# Mutations in a minibinder against a DUF1905 protein

The target is a DUF1905 domain-containing protein from Actinomycetes.

Target sequence: MAEKSALQFDARLRVAPEAASWTVFDVPGSRAFFGTGRPVRVTGTIDDQPVAITLMPIGNGAHVGPVKAATRAALGKAAGDLVRVRLNGPVA

Starting binder sequence: MTFREYLESLRDKVAEDMGVKQKKILDTFKIAFNHYVKSNEEAHRKSSPEEITKDLRSILEQVVEAVENEERQ

In silico complex, binder last:
Amino acid sequence: MAEKSALQFDARLRVAPEAASWTVFDVPGSRAFFGTGRPVRVTGTIDDQPVAITLMPIGNGAHVGPVKAATRAALGKAAGDLVRVRLNGPVA
Amino acid sequence: MTFREYLESLRDKVAEDMGVKQKKILDTFKIAFNHYVKSNEEAHRKSSPEEITKDLRSILEQVVEAVENEERQ
Repeated sequence: MAEKSALQFDARLRVAPEAASWTVFDVPGSRAFFGTGRPVRVTGTIDDQPVAITLMPIGNGAHVGPVKAATRAALGKAAGDLVRVRLNGPVA
Repeated sequence: MTFREYLESLRDKVAEDMGVKQKKILDTFKIAFNHYVKSNEEAHRKSSPEEITKDLRSILEQVVEAVENEERQ
């Protein structure tokens, strides 16, 4: 009954370096948590806003999740702001 | 062909198949590709080309979306 893990944490949004200047959240330790360094498709919420995103590996055991401009606008938040992230686990 | 060259050929084919030509998107994809490769060094030797292609397609889709969203700054 616990095969699908939920992950919840607070994250401070940041602008990703150089590559497209994304606004992202980090998911540290995600390779160990998901058991893979591959992209992980997840659903969940950011401050209760529903999202479906692909977590992208960054080469050090972690992934990053982008936060689209529309989601940031709905939350009234930007890089530097704290959000509550809830991920429902991988969906394949 | 080296294993790295094999992976690069899959990367380039994914970009070609998706019709991506914009330099900013392609440059960002190459950065994300390098992270993906580093994160999966041994696992890639056991993965099928189909599994790797799926991963790369997922990454490129996210890169396209991210570049489009950030161009509105």

All structures and changes in binding described here are a model's predictions, not laboratory measurements.

## The face of helix 3

The first design carries S58F, in the binder's third helix, and scores level with the starting sequence. Ser58 only grazes target Thr54, whereas the phenylalanine rests against target Arg41. The added contact brings no predicted benefit, so the starting binder remains the parent sequence.

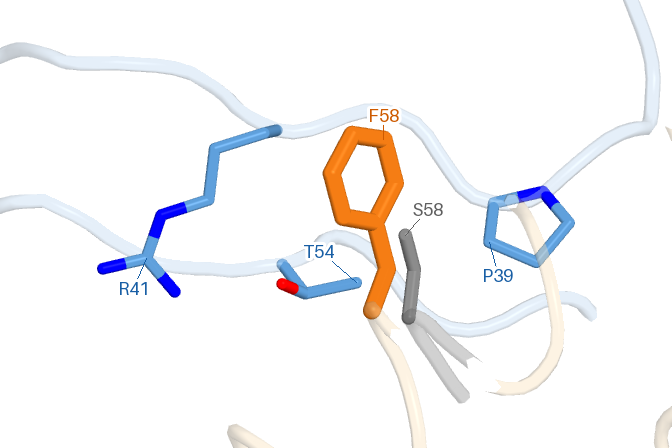
S58F near target Pro39, Arg41 and Thr54, with the old side chain gray, the new one orange and target residues blue. In every panel, a dashed line is a polar contact in that particular model; some don't hold up in repeat predictions, and the text doesn't count them.

N69D, near the end of the same helix, raises predicted affinity. Asn69 lies against target Lys68; aspartate keeps that contact, reaches target Ala69 and hydrogen bonds to its backbone. A carboxylate is a good hydrogen bond acceptor, and its charge probably suits the neighboring lysine. N69D joins the parent sequence.

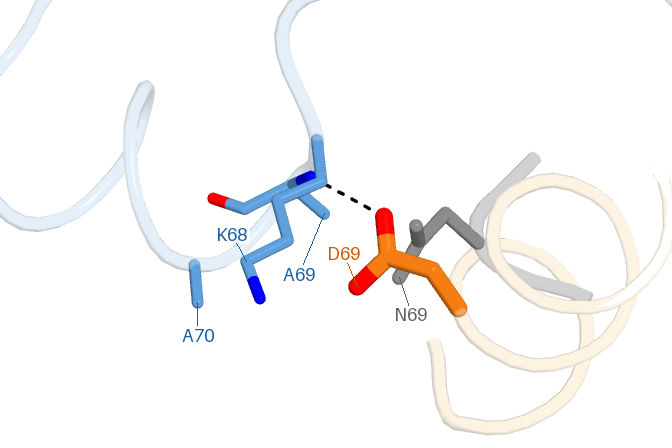
N69D beside target Lys68, Ala69 and Ala70.

The double mutation Q62F/D69V scores below the parent sequence. Gln62 contacts target Thr54, Met56 and Pro66. Phenylalanine extends this to target Ala19 and Gly65, but gives up the hydrogen bond to the Thr54 backbone. Val69 likewise keeps its packing while losing the bond to target Ala69. Extra nonpolar contact seems a poor exchange for these bonds, although the two mutations cannot be judged separately. Neither is kept.

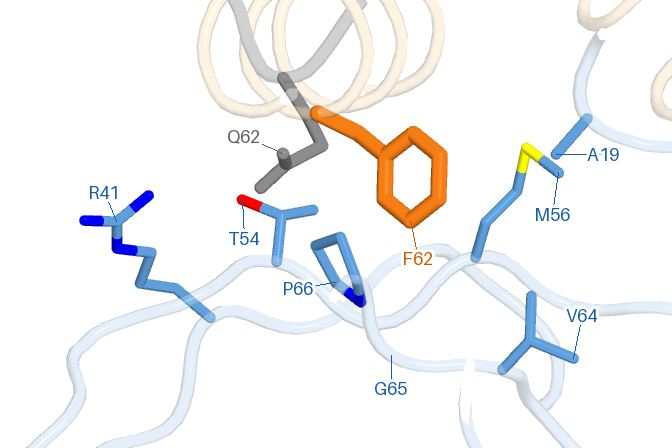
Q62F among target Ala19, Thr54, Met56, Gly65 and Pro66.

With I59V, predicted affinity is essentially unchanged. Valine is one carbon smaller than isoleucine yet still reaches target Pro39 and Met56, so either branched side chain appears adequate for this hydrophobic patch. Ile59 stays.

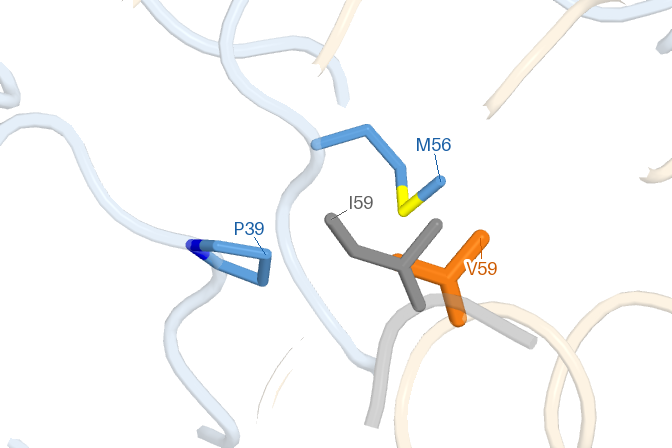
I59V with target Pro39 and Met56.

D69R brings a large predicted loss and is dropped. The model cannot place this binder reliably, so there are no new contacts to compare. Plausibly, a long, positive side chain is unwelcome beside target Lys68 and cannot reproduce the aspartate's hydrogen bond to target Ala69.

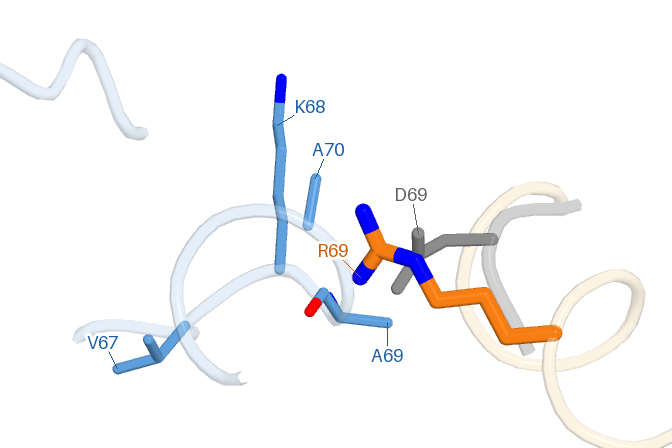
D69R with target Val67, Lys68, Ala69 and Ala70.

The Q62E design scores far above the parent sequence. Glutamate has nearly the shape of glutamine and preserves its packing and its bond to the target's Thr54 backbone. It adds salt bridges to target Arg41 and Lys68, a hydrogen bond to the Thr54 side chain and contact with target Trp22. Binder Glu65 also pairs with Arg41. The gain probably comes from placing a negative charge between two basic residues without spoiling the fit. Q62E is carried forward.

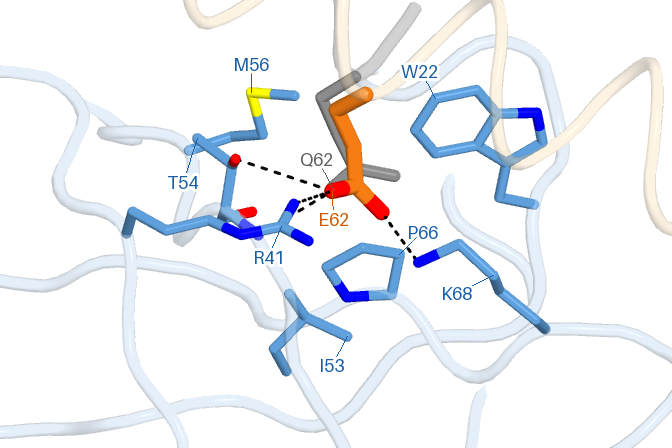
Q62E among target Trp22, Arg41, Thr54, Met56, Pro66 and Lys68.

## The middle of helix 2

A32F makes the design more likely to bind, by the model. Ala32 has no consistent contact with the target, but the phenyl ring reaches target Ala19, Trp22 and Met56, and likely covers a hydrophobic surface that alanine leaves open. Nearby, binder His35 gains hydrogen bonds to the target backbone at Glu18 and Ile58. Phe32 enters the parent sequence.

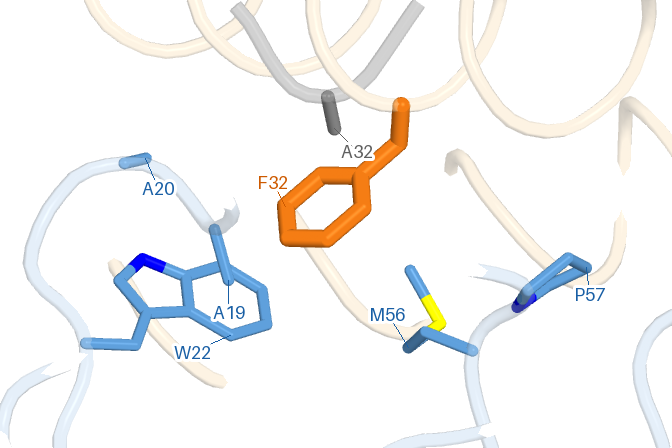
A32F with target Ala19, Ala20, Trp22, Met56 and Pro57.

H35M/H44L gives a predicted gain, and both mutations are retained. Met35 gives up the histidine's two backbone hydrogen bonds and instead lies across target Glu18, Ala19 and Ile58. Leu44 just brushes target Arg38, where His44 has no lasting contact. Elsewhere, binder Tyr36 meets target Pro57, and binder Ser39 gains bonds to the backbone of target Asn60 and Gly61. The helix may therefore sit better as a whole, but neither mutation can be credited alone.

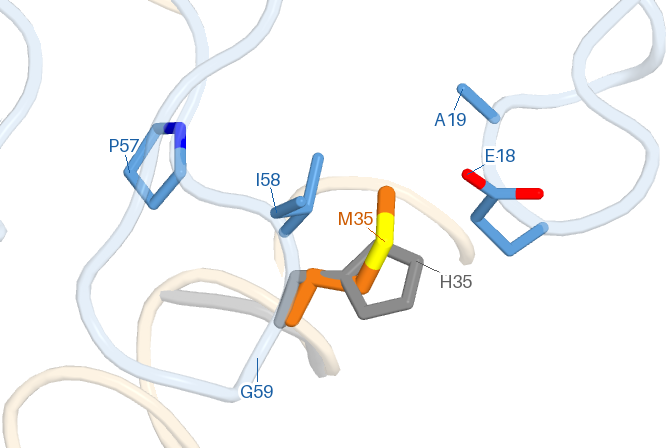
H35M near target Glu18, Ala19 and Ile58.

## Around the target's Arg38 loop

Predicted affinity is lower with D55I, in helix 3. Both side chains lie against target Arg38 and Pro39, but only aspartate forms a salt bridge with the arginine. Losing that charge pair is the likely cost, and the parent sequence keeps Asp55.

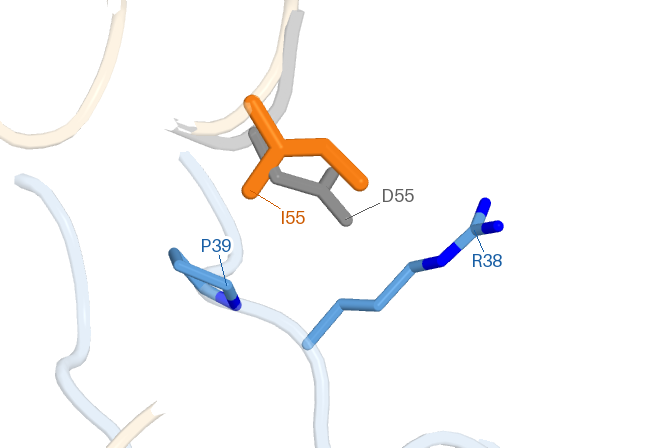
D55I beside target Arg38 and Pro39.

By the model, the S39Q/N40G design is less likely to bind. In the parent sequence, these helix 2 residues hold two target loops through backbone hydrogen bonds: Ser39 to Gly59, Asn60 and Gly61, and Asn40 to Gly37 and Arg38. Gln39 only skims the loops, and Gly40 makes no persistent contact. Glutamine may be too long for the serine's niche, and glycine may loosen the helix, but their effects are not separated. Both are discarded.

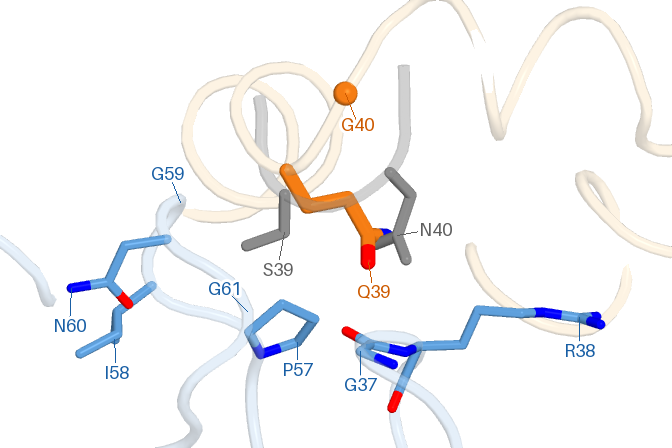
S39Q/N40G with target Gly37, Arg38 and Pro57 through Gly61.

## The Trp22 patch and the binder's periphery

F32P/E70S produces a predicted loss and is set aside. Pro32 still touches target Met56 but loses target Ala19 and Trp22, and proline tends to distort a helix. At the end of helix 3, Ser70 lacks the glutamate's salt bridge to target Arg72. From this design alone, either change could be responsible.

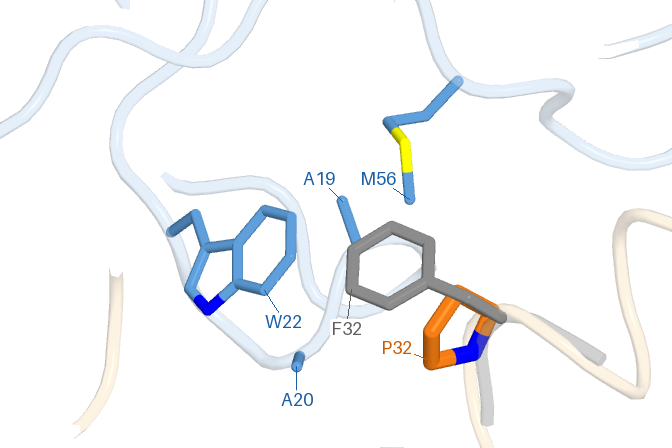
F32P with target Ala19, Ala20, Trp22 and Met56.

E70R scores about the same as the parent sequence, which keeps Glu70. The salt bridge to target Arg72 again disappears, and the new arginine makes only glancing contact with target Ala69. Since even charge reversal is tolerated, this bridge seems dispensable, pointing to proline as the likelier cause of the preceding loss.

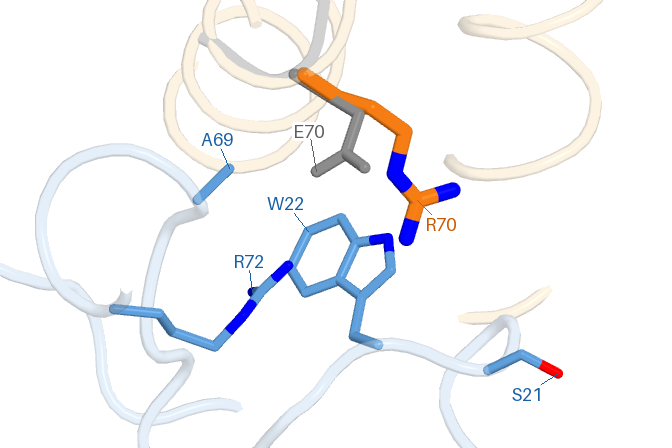
E70R near target Ser21, Trp22, Ala69 and Arg72.

M35A yields neither a predicted gain nor a loss. Alanine keeps the contact with target Ile58 and gives up target Glu18 and Ala19, while binder Phe32 picks up target Ala20. Met35 is retained, but its extra packing appears to matter little. The earlier gain from H35M/H44L may owe more to removing a histidine, or to the change at position 44.

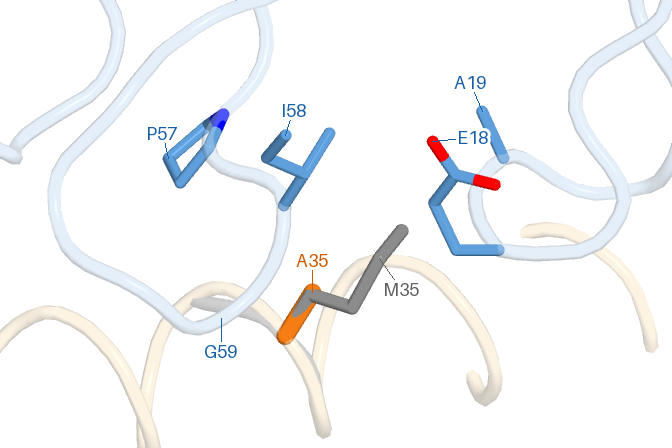
M35A near target Glu18, Ala19 and Ile58.

N40Y/L44K leaves predicted affinity about where it is. Neither new side chain settles on the target, so the bonds from Asn40 to target Gly37 and Arg38 are lost, along with the faint contact of Leu44. Binder Glu42 may compensate by meeting target Gly59 and Asn60 and bonding to the latter's backbone. Asn40 thus looks replaceable in this setting, suggesting that S39Q/N40G suffers from the change at Ser39 or from glycine itself. The parent sequence is unchanged.

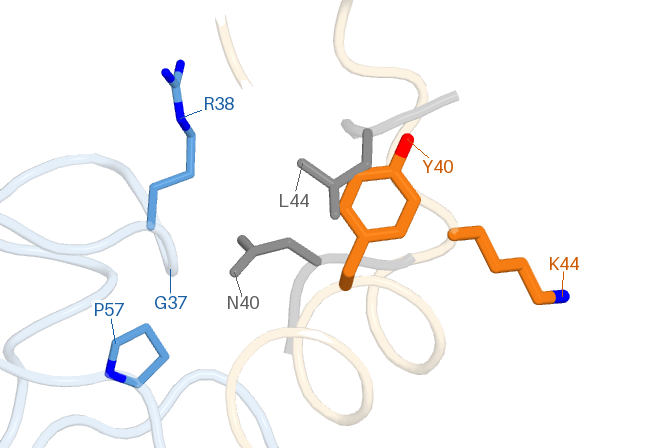
N40Y/L44K with target Gly37, Arg38 and Pro57.

The E8L design, mutated in helix 1, scores on a par with the parent sequence. Neither glutamate nor leucine engages the target from this position, which probably explains the indifference. Glu8 stays.

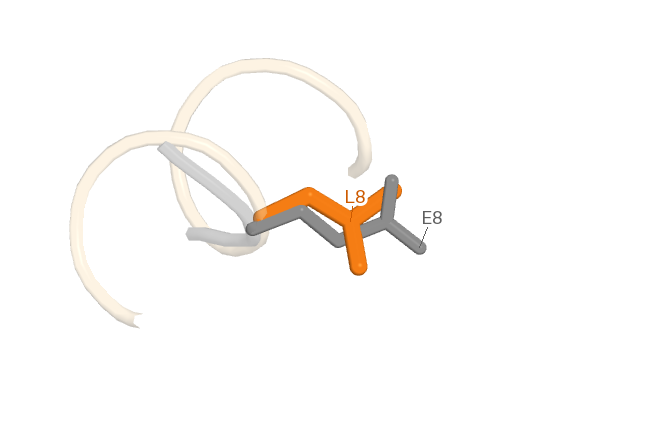
E8L, with no target residue close enough to be drawn.

With L44I/A66H, the model finds binding about as likely as before, and neither mutation is adopted. Ile44, like leucine, scarcely reaches target Arg38. In helix 3, His66 keeps the alanine's contact with target Trp22 and adds one with target Lys68, to no evident advantage.

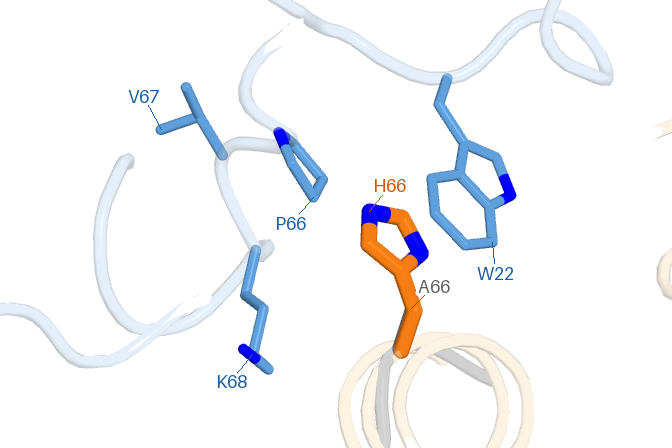
A66H beside target Trp22, Pro66, Val67 and Lys68.

## The interface as a whole

The best design in the series carries A32F/H35M/H44L/Q62E/N69D. It scores far above the starting sequence, and its interface is predicted with confidence.

Final binder sequence: MTFREYLESLRDKVAEDMGVKQKKILDTFKIFFNMYVKSNEEALRKSSPEEITKDLRSILEEVVEAVEDEERQ

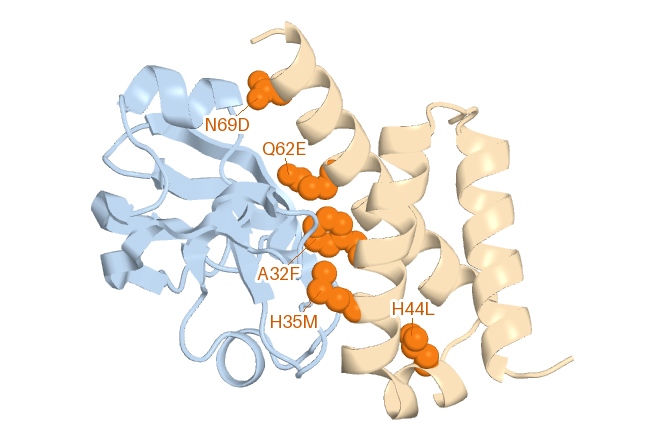
The final complex, with the target pale blue, the binder pale orange and side chains that differ from the start as orange spheres.

The predictions favor a binder that presents acidic side chains along helix 3. Glu62 gives the largest predicted gain, bridging target Arg41 and Lys68 while hydrogen bonding to target Thr54. Asp69 bonds to the target backbone just beyond Lys68, and Asp55 pairs with target Arg38. On helix 2, the model prefers an aromatic ring at position 32, against target Ala19, Trp22 and Met56, and probably a small hydrogen bonding residue at position 39, beside the target's Gly59 loop.

Binder positions 8, 35, 44, 58, 59, 66 and 70 each tolerate at least one substitution, and added contact alone does not ensure higher predicted affinity. The predictions argue most strongly against arginine at position 69, and also against trading the charge at 55 for a hydrophobic side chain. With less certainty, because the mutations come in pairs, they disfavor nonpolar residues at 62 and 69, proline at 32, and glutamine at 39 together with glycine at 40.